The target was a DUF4183 domain-containing protein from Bacillales: MRIRKTTIQSPPPPFLGIPEIDRQEFYISPKHVEVVEFYTLSDGLKRIYTEKDALTCYGKQKILDPRTVSLINLFINGVLQPKTCYHTEKGKITILTEDVPSKGTPIILQMVKFY

The starting binder was a nanobody, numbered sequentially along its chain: EVQLVESGGGVVQPGGSLRLSCAASGFTEDSYYSYWYRQAAGIERELIASITVNEVPSYVDSVKGRFTISRDNSENTMYLQMNSLRAEDTGLYYCAKGEVDPGRFFFGSGFDDEVWGQGTLVTVSS

Backbone model:
Amino acid sequence: MRIRKTTIQSPPPPFLGIPEIDRQEFYISPKHVEVVEFYTLSDGLKRIYTEKDALTCYGKQKILDPRTVSLINLFINGVLQPKTCYHTEKGKITILTEDVPSKGTPIILQMVKFY
Amino acid sequence: EVQLVESGGGVVQPGGSLRLSCAASGFTEDSYYSYWYRQAAGIERELIASITVNEVPSYVDSVKGRFTISRDNSENTMYLQMNSLRAEDTGLYYCAKGEVDPGRFFFGSGFDDEVWGQGTLVTVSS
Repeated sequence: MRIRKTTIQSPPPPFLGIPEIDRQEFYISPKHVEVVEFYTLSDGLKRIYTEKDALTCYGKQKILDPRTVSLINLFINGVLQPKTCYHTEKGKITILTEDVPSKGTPIILQMVKFY
Repeated sequence: EVQLVESGGGVVQPGGSLRLSCAASGFTEDSYYSYWYRQAAGIERELIASITVNEVPSYVDSVKGRFTISRDNSENTMYLQMNSLRAEDTGLYYCAKGEVDPGRFFFGSGFDDEVWGQGTLVTVSS
């Protein structure tokens, strides 16, 4: 008659000194955010807008060099435009859509700087 | 009472020139955009040129290089110099001004109606 011996393993020692591993929460220092906006209206004819086209009721406005800003968005009639549909450079926006925006359509360039 | 009065239309041979004027009266503020339109018989009005209060002009391709829009803020008058006229330039020419306050465009009750003149007839005939 073979007796199968079942070995009962002792629990590990009461304490192994394993430190609790916390996931560290990192606080990122607050960043300064500057938002510069350029506002104009389409005339239904042109694709090229310069700082002379700024709506004066919003004060002096600039079209910044895109290499100096972190994020650029263009809105035509409140609709965010794909990057392939326009080009920006210092002082100038060029609309590359197939059709010129309709007369009276608002055009807004948002330029966001993180620093 | 706001009004626009066009003048300077007439009959001219192909290759000729005309200068249209648009006299504005009764406006308390400049419109941001001022426009020239034309309408040939049986066709909808076509926007052909615009100018801003800052004197920045724009043109439809068919008139670019031949027509020049300008304004004289001191006389509340806008002009359209038309050179190298062609038969297809024949039509009734209108000036228009928007009543839109650009600063209120994004927060206002909608798109303002444009103020129109009565038109001036341009005939280019061989």

Every structure and every effect on binding described here was a computed prediction, not a measurement.

The first variant was Tyr33Asn/Phe106Tyr. In the binder's CDR1 loop, Tyr33 had hydrogen-bonded to the backbone of target Leu41 and lain against Leu41, Ser42 and Asp43, while Phe106 in CDR3 had touched target Tyr39 and Ile108. Predicted recognition was poorer than for the incumbent, the best design so far. The variant could not be placed reliably, and neither substitution could be blamed alone.

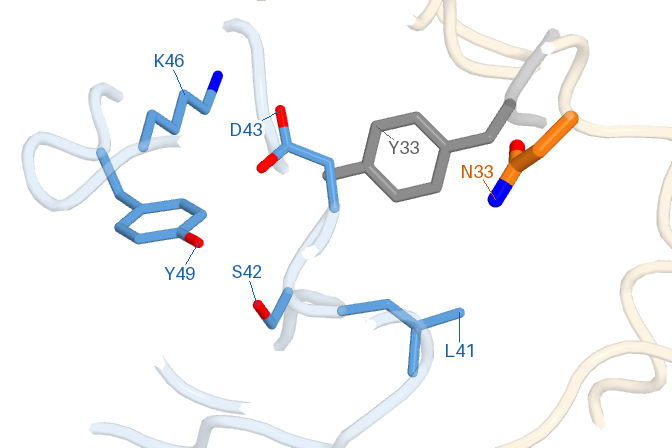
Tyr33Asn is shown near target Leu41, Ser42 and Asp43, with the old side chain gray, the new one orange and target residues blue. These views use one predicted model apiece and draw its polar contacts as dashes; the discussion ignores those that don't recur across predictions.

In Tyr32Leu/Phe105Tyr, CDR1's Tyr32 had hydrogen-bonded to the backbone of target Asp53 and touched Leu55, and CDR3's Phe105 had rested on target Leu41 and Pro106. With both in place, modelled binding was far weaker. No dependable pose emerged, but a lost hydrogen bond or a hydroxyl forced into a nonpolar contact could have contributed.

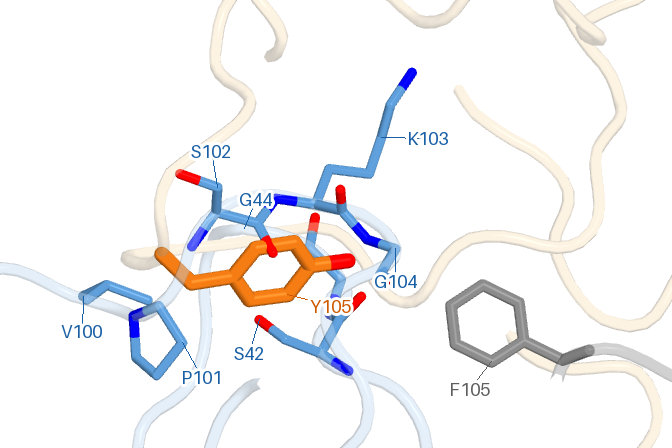
Phe105Tyr is overlaid on the earlier pose, near target Asp43, Lys103 and Gly104.

Asp30Asn neutralized a CDR1 residue with no lasting target contact. The computed result was parity with the incumbent, which was kept. Asparagine also stayed clear of the target, suggesting that this charge mattered little.

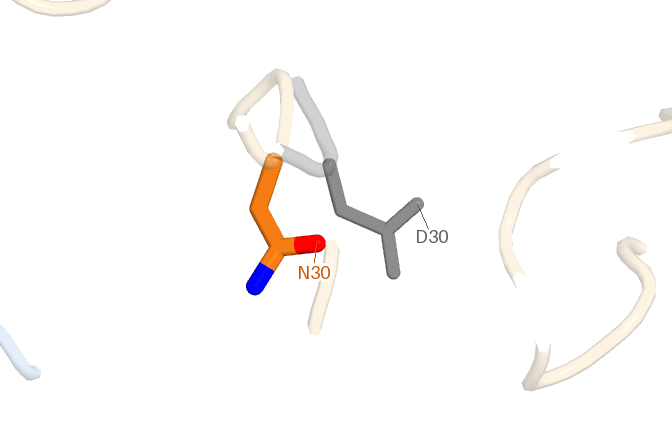
Asp30Asn is shown with no target residue close enough to draw.

Thr52Tyr/Glu114Gln altered a CDR2 threonine that had grazed target Asp53 and a CDR3 glutamate that had formed a salt bridge with target Lys103. The predicted verdict was detrimental. The new contacts were uncertain. Neutral glutamine could not have kept the salt bridge, although the bulkier tyrosine might equally have been responsible.

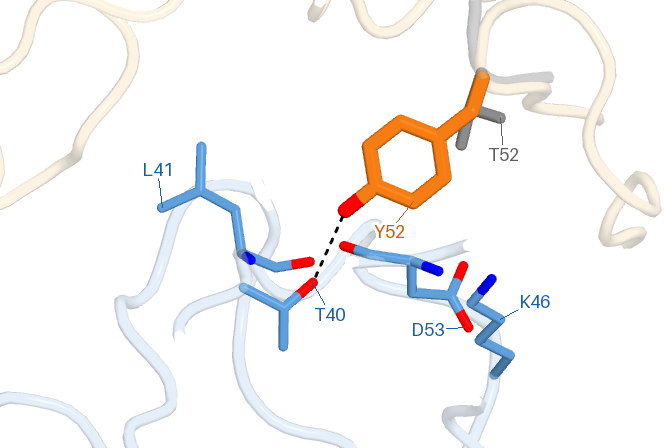
Thr52Tyr is shown with target Thr40, Leu41, Lys46 and Asp53.

In Ser50His/Phe107Asn, CDR2's Ser50 had nestled against target Asp43 and hydrogen-bonded to it, whereas CDR3's Phe107 had lacked a stable partner. According to the model, the pair likely diminished binding greatly. No trustworthy pose remained. Histidine may have been too large for the serine's niche, but its effect was not isolated.

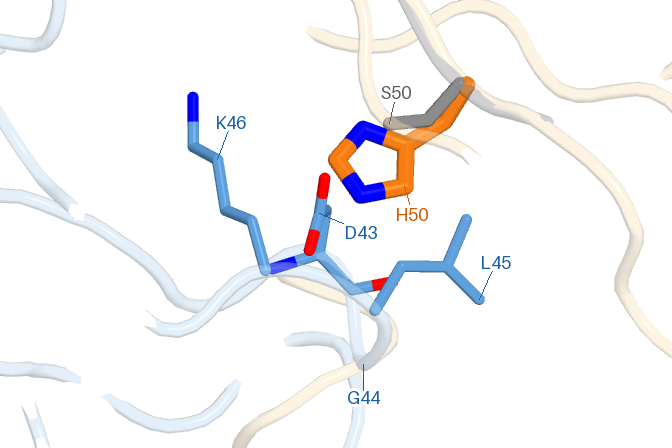
Ser50His is overlaid on the earlier pose, beside target Asp43, Gly44, Leu45 and Lys46.

Tyr32Leu/Pro102Phe again replaced the tyrosine that met target Asp53 and Leu55, along with a CDR3 proline resting on target Cys57. Predicted recognition was poorer than the incumbent's. The binder's placement was unresolved. Losing proline's rigidity might have loosened the loop, or the cost might have come from Tyr32Leu.

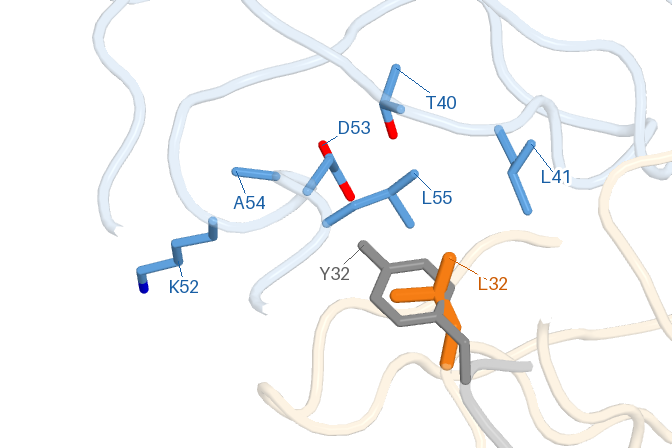
Tyr32Leu is shown near target Lys52, Asp53, Ala54 and Leu55.

Ser109Asn changed a CDR3 residue with no consistent contact. With it in place, expected binding was about the same, and the incumbent stayed. Asparagine brushed target Gly104 and Pro106, and binder Phe111 reached target Leu41, but these additions were apparently too marginal to matter.

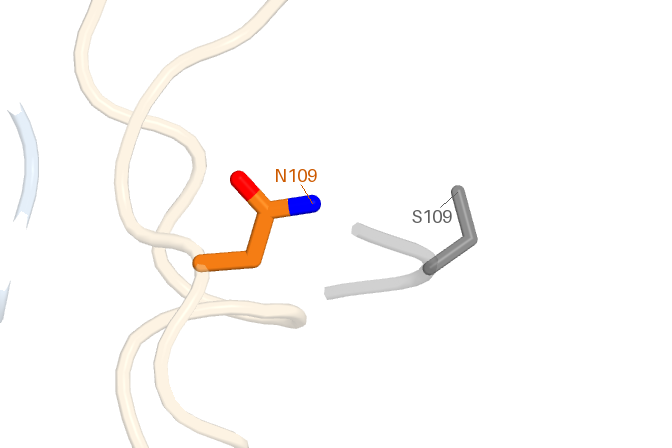
Ser109Asn is shown with the old binder laid onto the new pose and no target residue near enough to draw.

Phe105Thr, on its own, removed the ring that lay on target Leu41 and Pro106. The computed result was a large loss. Although no reliable pose showed why, the position probably needed more hydrophobic surface than a small, polar threonine could supply.

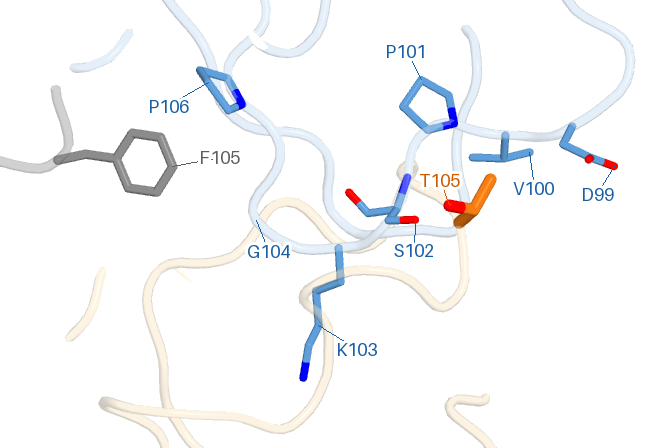
Phe105Thr is overlaid on the earlier pose, near target Lys103, Gly104 and Pro106.

Gly103Ser added a side chain at a CDR3 position that had not engaged the target. The predicted verdict was inconsequential, and glycine was retained. Serine found no steady partner either, so the loop seemed merely to tolerate it.

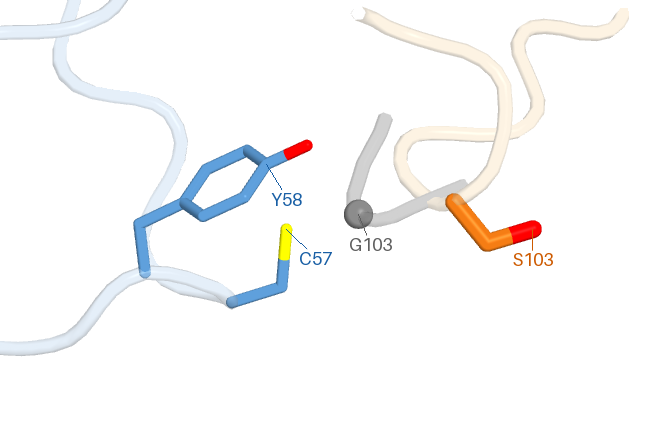
Gly103Ser is shown with target Cys57 and Tyr58.

Phe106Tyr was next tried alone, on the ring that touched target Tyr39 and Ile108. By the model's account it likely had no effect, and it was not adopted. Tyrosine kept only the Ile108 contact, while binder Phe111 gained target Leu41. This tolerance pointed to Tyr33Asn as the likelier cause of the first variant's loss.

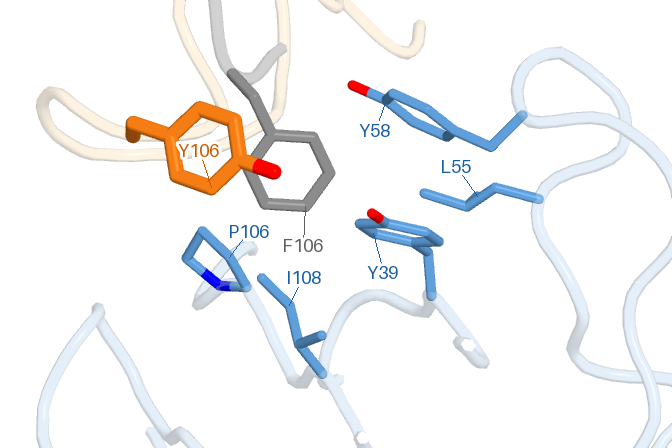
Phe106Tyr is shown near target Tyr39, Pro106 and Ile108.

Tyr33Leu/Ser58Met replaced the tyrosine bonded to the backbone of target Leu41, and a CDR2 serine that had hydrogen-bonded to target Asp43 and touched Leu45 and Lys46. Predicted recognition was far poorer. The new geometry was uncertain, but neither nonpolar replacement could donate the original side-chain hydrogen bond, so either might have been costly.

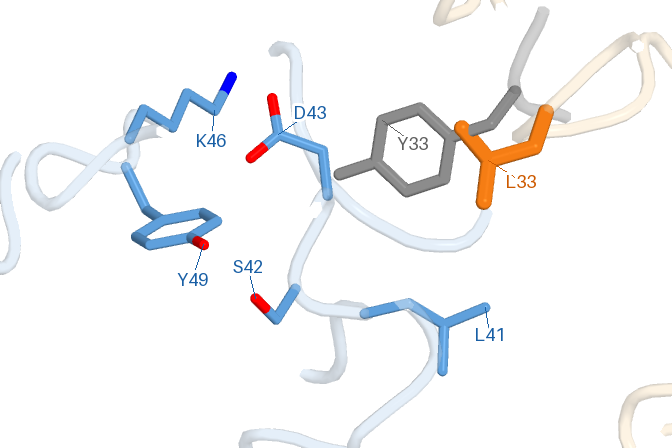
Tyr33Leu is shown near target Leu41, Ser42 and Asp43.

Phe107Leu/Glu114Arg changed the unengaged CDR3 phenylalanine and the glutamate paired with target Lys103. With these in place, modelled binding was far weaker, and no pose could be trusted. Arginine would be expected to repel the lysine. Both variants lacking Glu114 had now fared poorly, which implicated the salt bridge, although each carried a second substitution.

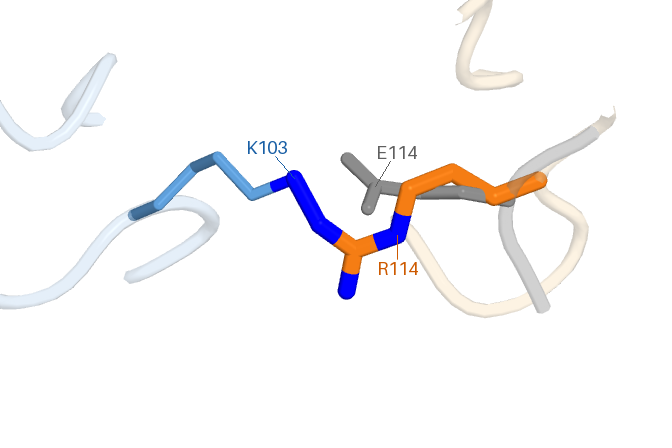
Glu114Arg is shown with target Lys103.

Ser31Asn altered a CDR1 residue with no persistent contact. The computed result was a gain, and this variant became the incumbent. Asn31 itself stayed off the target, but binder Leu47 now touched target Gly44, and binder Asn54 hydrogen-bonded to the backbone of target Ala54. Meanwhile, binder Tyr32 let go of target Asp53 and Leu55, and binder Tyr33 of target Ser42. The benefit was perhaps indirect, arising from a shift in how the nanobody sat.

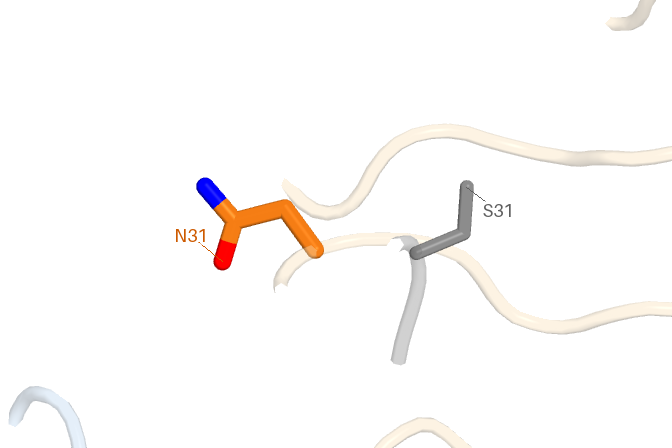
Ser31Asn is shown with no target residue within drawing range.

Glu99Lys reversed a CDR3 charge that had no regular partner on the target. The predicted verdict was beneficial, so it joined Ser31Asn in the incumbent. Lysine made no steady contact, and binder Ser50 lost its packing against target Asp43. The contacts did not explain the gain.

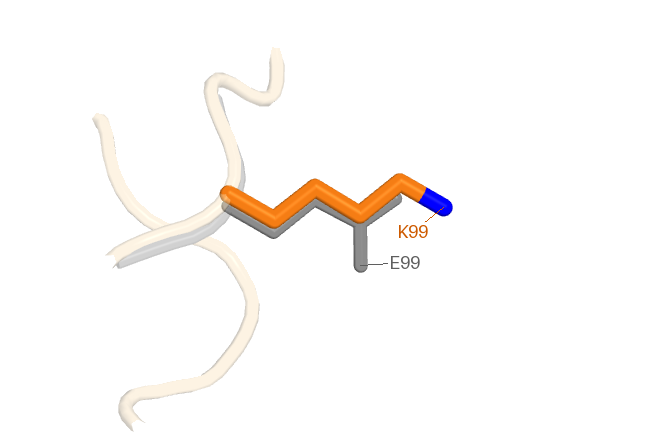
Glu99Lys is shown with no target residue close enough to include.

Phe107Tyr added a hydroxyl to a CDR3 ring that still lacked a stable contact. The model suggested that binding was likely unchanged, and the incumbent stood. Tyrosine was equally unengaged, presumably leaving its hydroxyl nothing on the target to bond with.

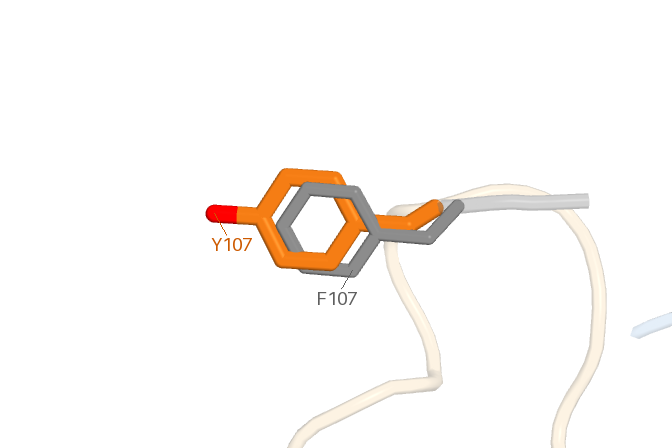
Phe107Tyr is shown with no target residue near enough to appear.

Glu55Gly removed a CDR2 side chain that had no sustained contact. Predicted recognition equalled the incumbent's, and the substitution was dropped. Glycine made no contact either, and binder Ser50 regained its packing on target Asp43, a contact that therefore seemed to count for little.

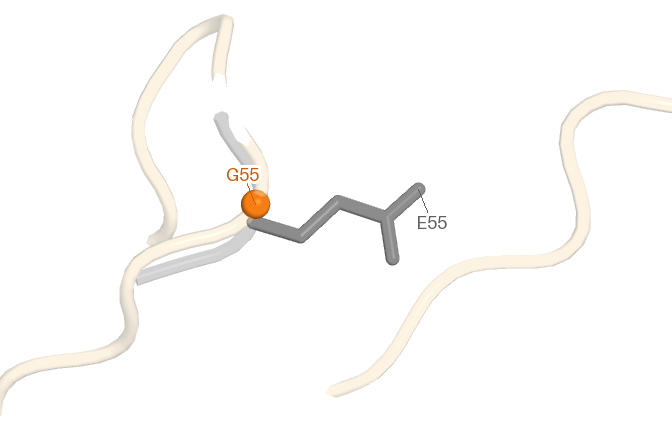
Glu55Gly is shown with no target residue close enough to draw.

In Val53Pro/Phe105Leu, CDR2's Val53 had no firm contact, whereas the incumbent's Phe105 by now lay against target Tyr39, Thr40, Leu41, Leu55, Tyr58, Pro106 and Ile108. With the pair in place, predicted binding was stronger, and both were kept. Pro53 stayed off the target, and Leu105 touched only target Tyr39 and Tyr58. However, binder Phe106 gained a backbone-to-backbone hydrogen bond with target Gly78, while target Asn77 met binder Phe107 and bonded to the backbone of binder Gly108. Leucine, smaller than phenylalanine yet without the hydroxyl of threonine or tyrosine, may have let CDR3 settle closer. Proline might also have stiffened CDR2, so neither earned sole credit.

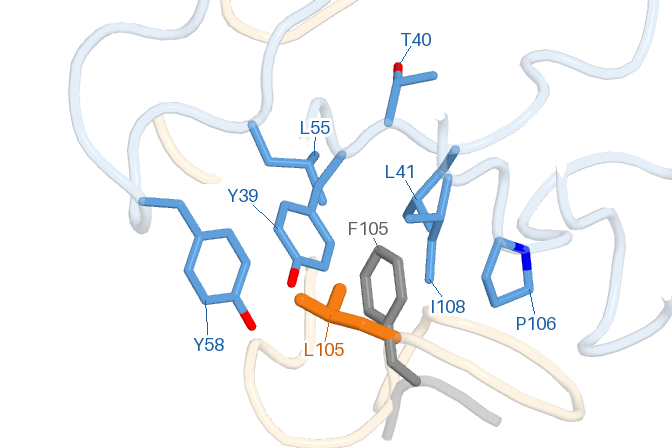
Phe105Leu is shown among target Tyr39, Leu41, Leu55, Tyr58, Pro106 and Ile108.

The best design overall was Ser31Asn/Val53Pro/Glu99Lys/Phe105Leu, predicted to bind far better than the start, with moderate confidence in its interface. Its sequence was: EVQLVESGGGVVQPGGSLRLSCAASGFTEDNYYSYWYRQAAGIERELIASITPNEVPSYVDSVKGRFTISRDNSENTMYLQMNSLRAEDTGLYYCAKGKVDPGRLFFGSGFDDEVWGQGTLVTVSS

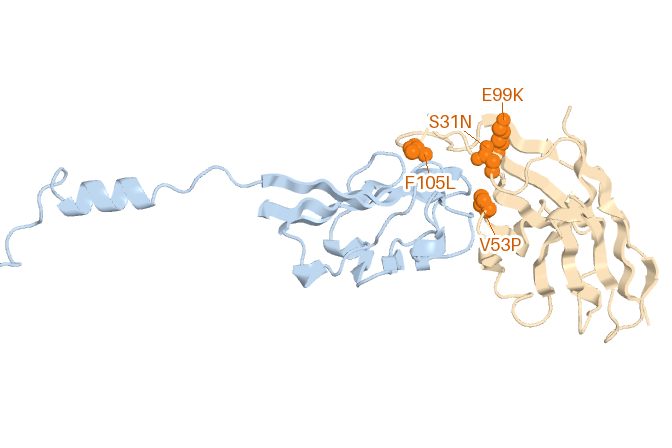
The final complex is shown with the target pale blue, the binder pale orange and the substituted side chains as orange spheres.

Taken together, the predictions favored a binder that combined polar anchors with a hydrophobic CDR3. The anchors were a tyrosine at 33 reaching the backbone of target Leu41, small hydroxyl side chains at 50 and 58 for target Asp43, an asparagine at 54 for the backbone of target Lys52 and Ala54, and an acid at 114 opposite target Lys103. Support for these came from modelled contacts and, except at the untested position 54, paired substitutions. In CDR3, the favored design set Leu105 on target Tyr39 and Tyr58, an aromatic ring at 106 on target Ile108, Pro102 on target Cys57, and Val100 and Phe111 on target Leu41. Asn31 and Lys99 of the binder were also favored despite making no steady contact, whereas single substitutions at 30, 55, 103, 107 and 109 offered nothing. The predictions argued most clearly against a small polar residue at 105 and, more tentatively, against losing the tyrosine at 33, adding bulk at 50 or 58, or neutralizing or reversing the charge at 114.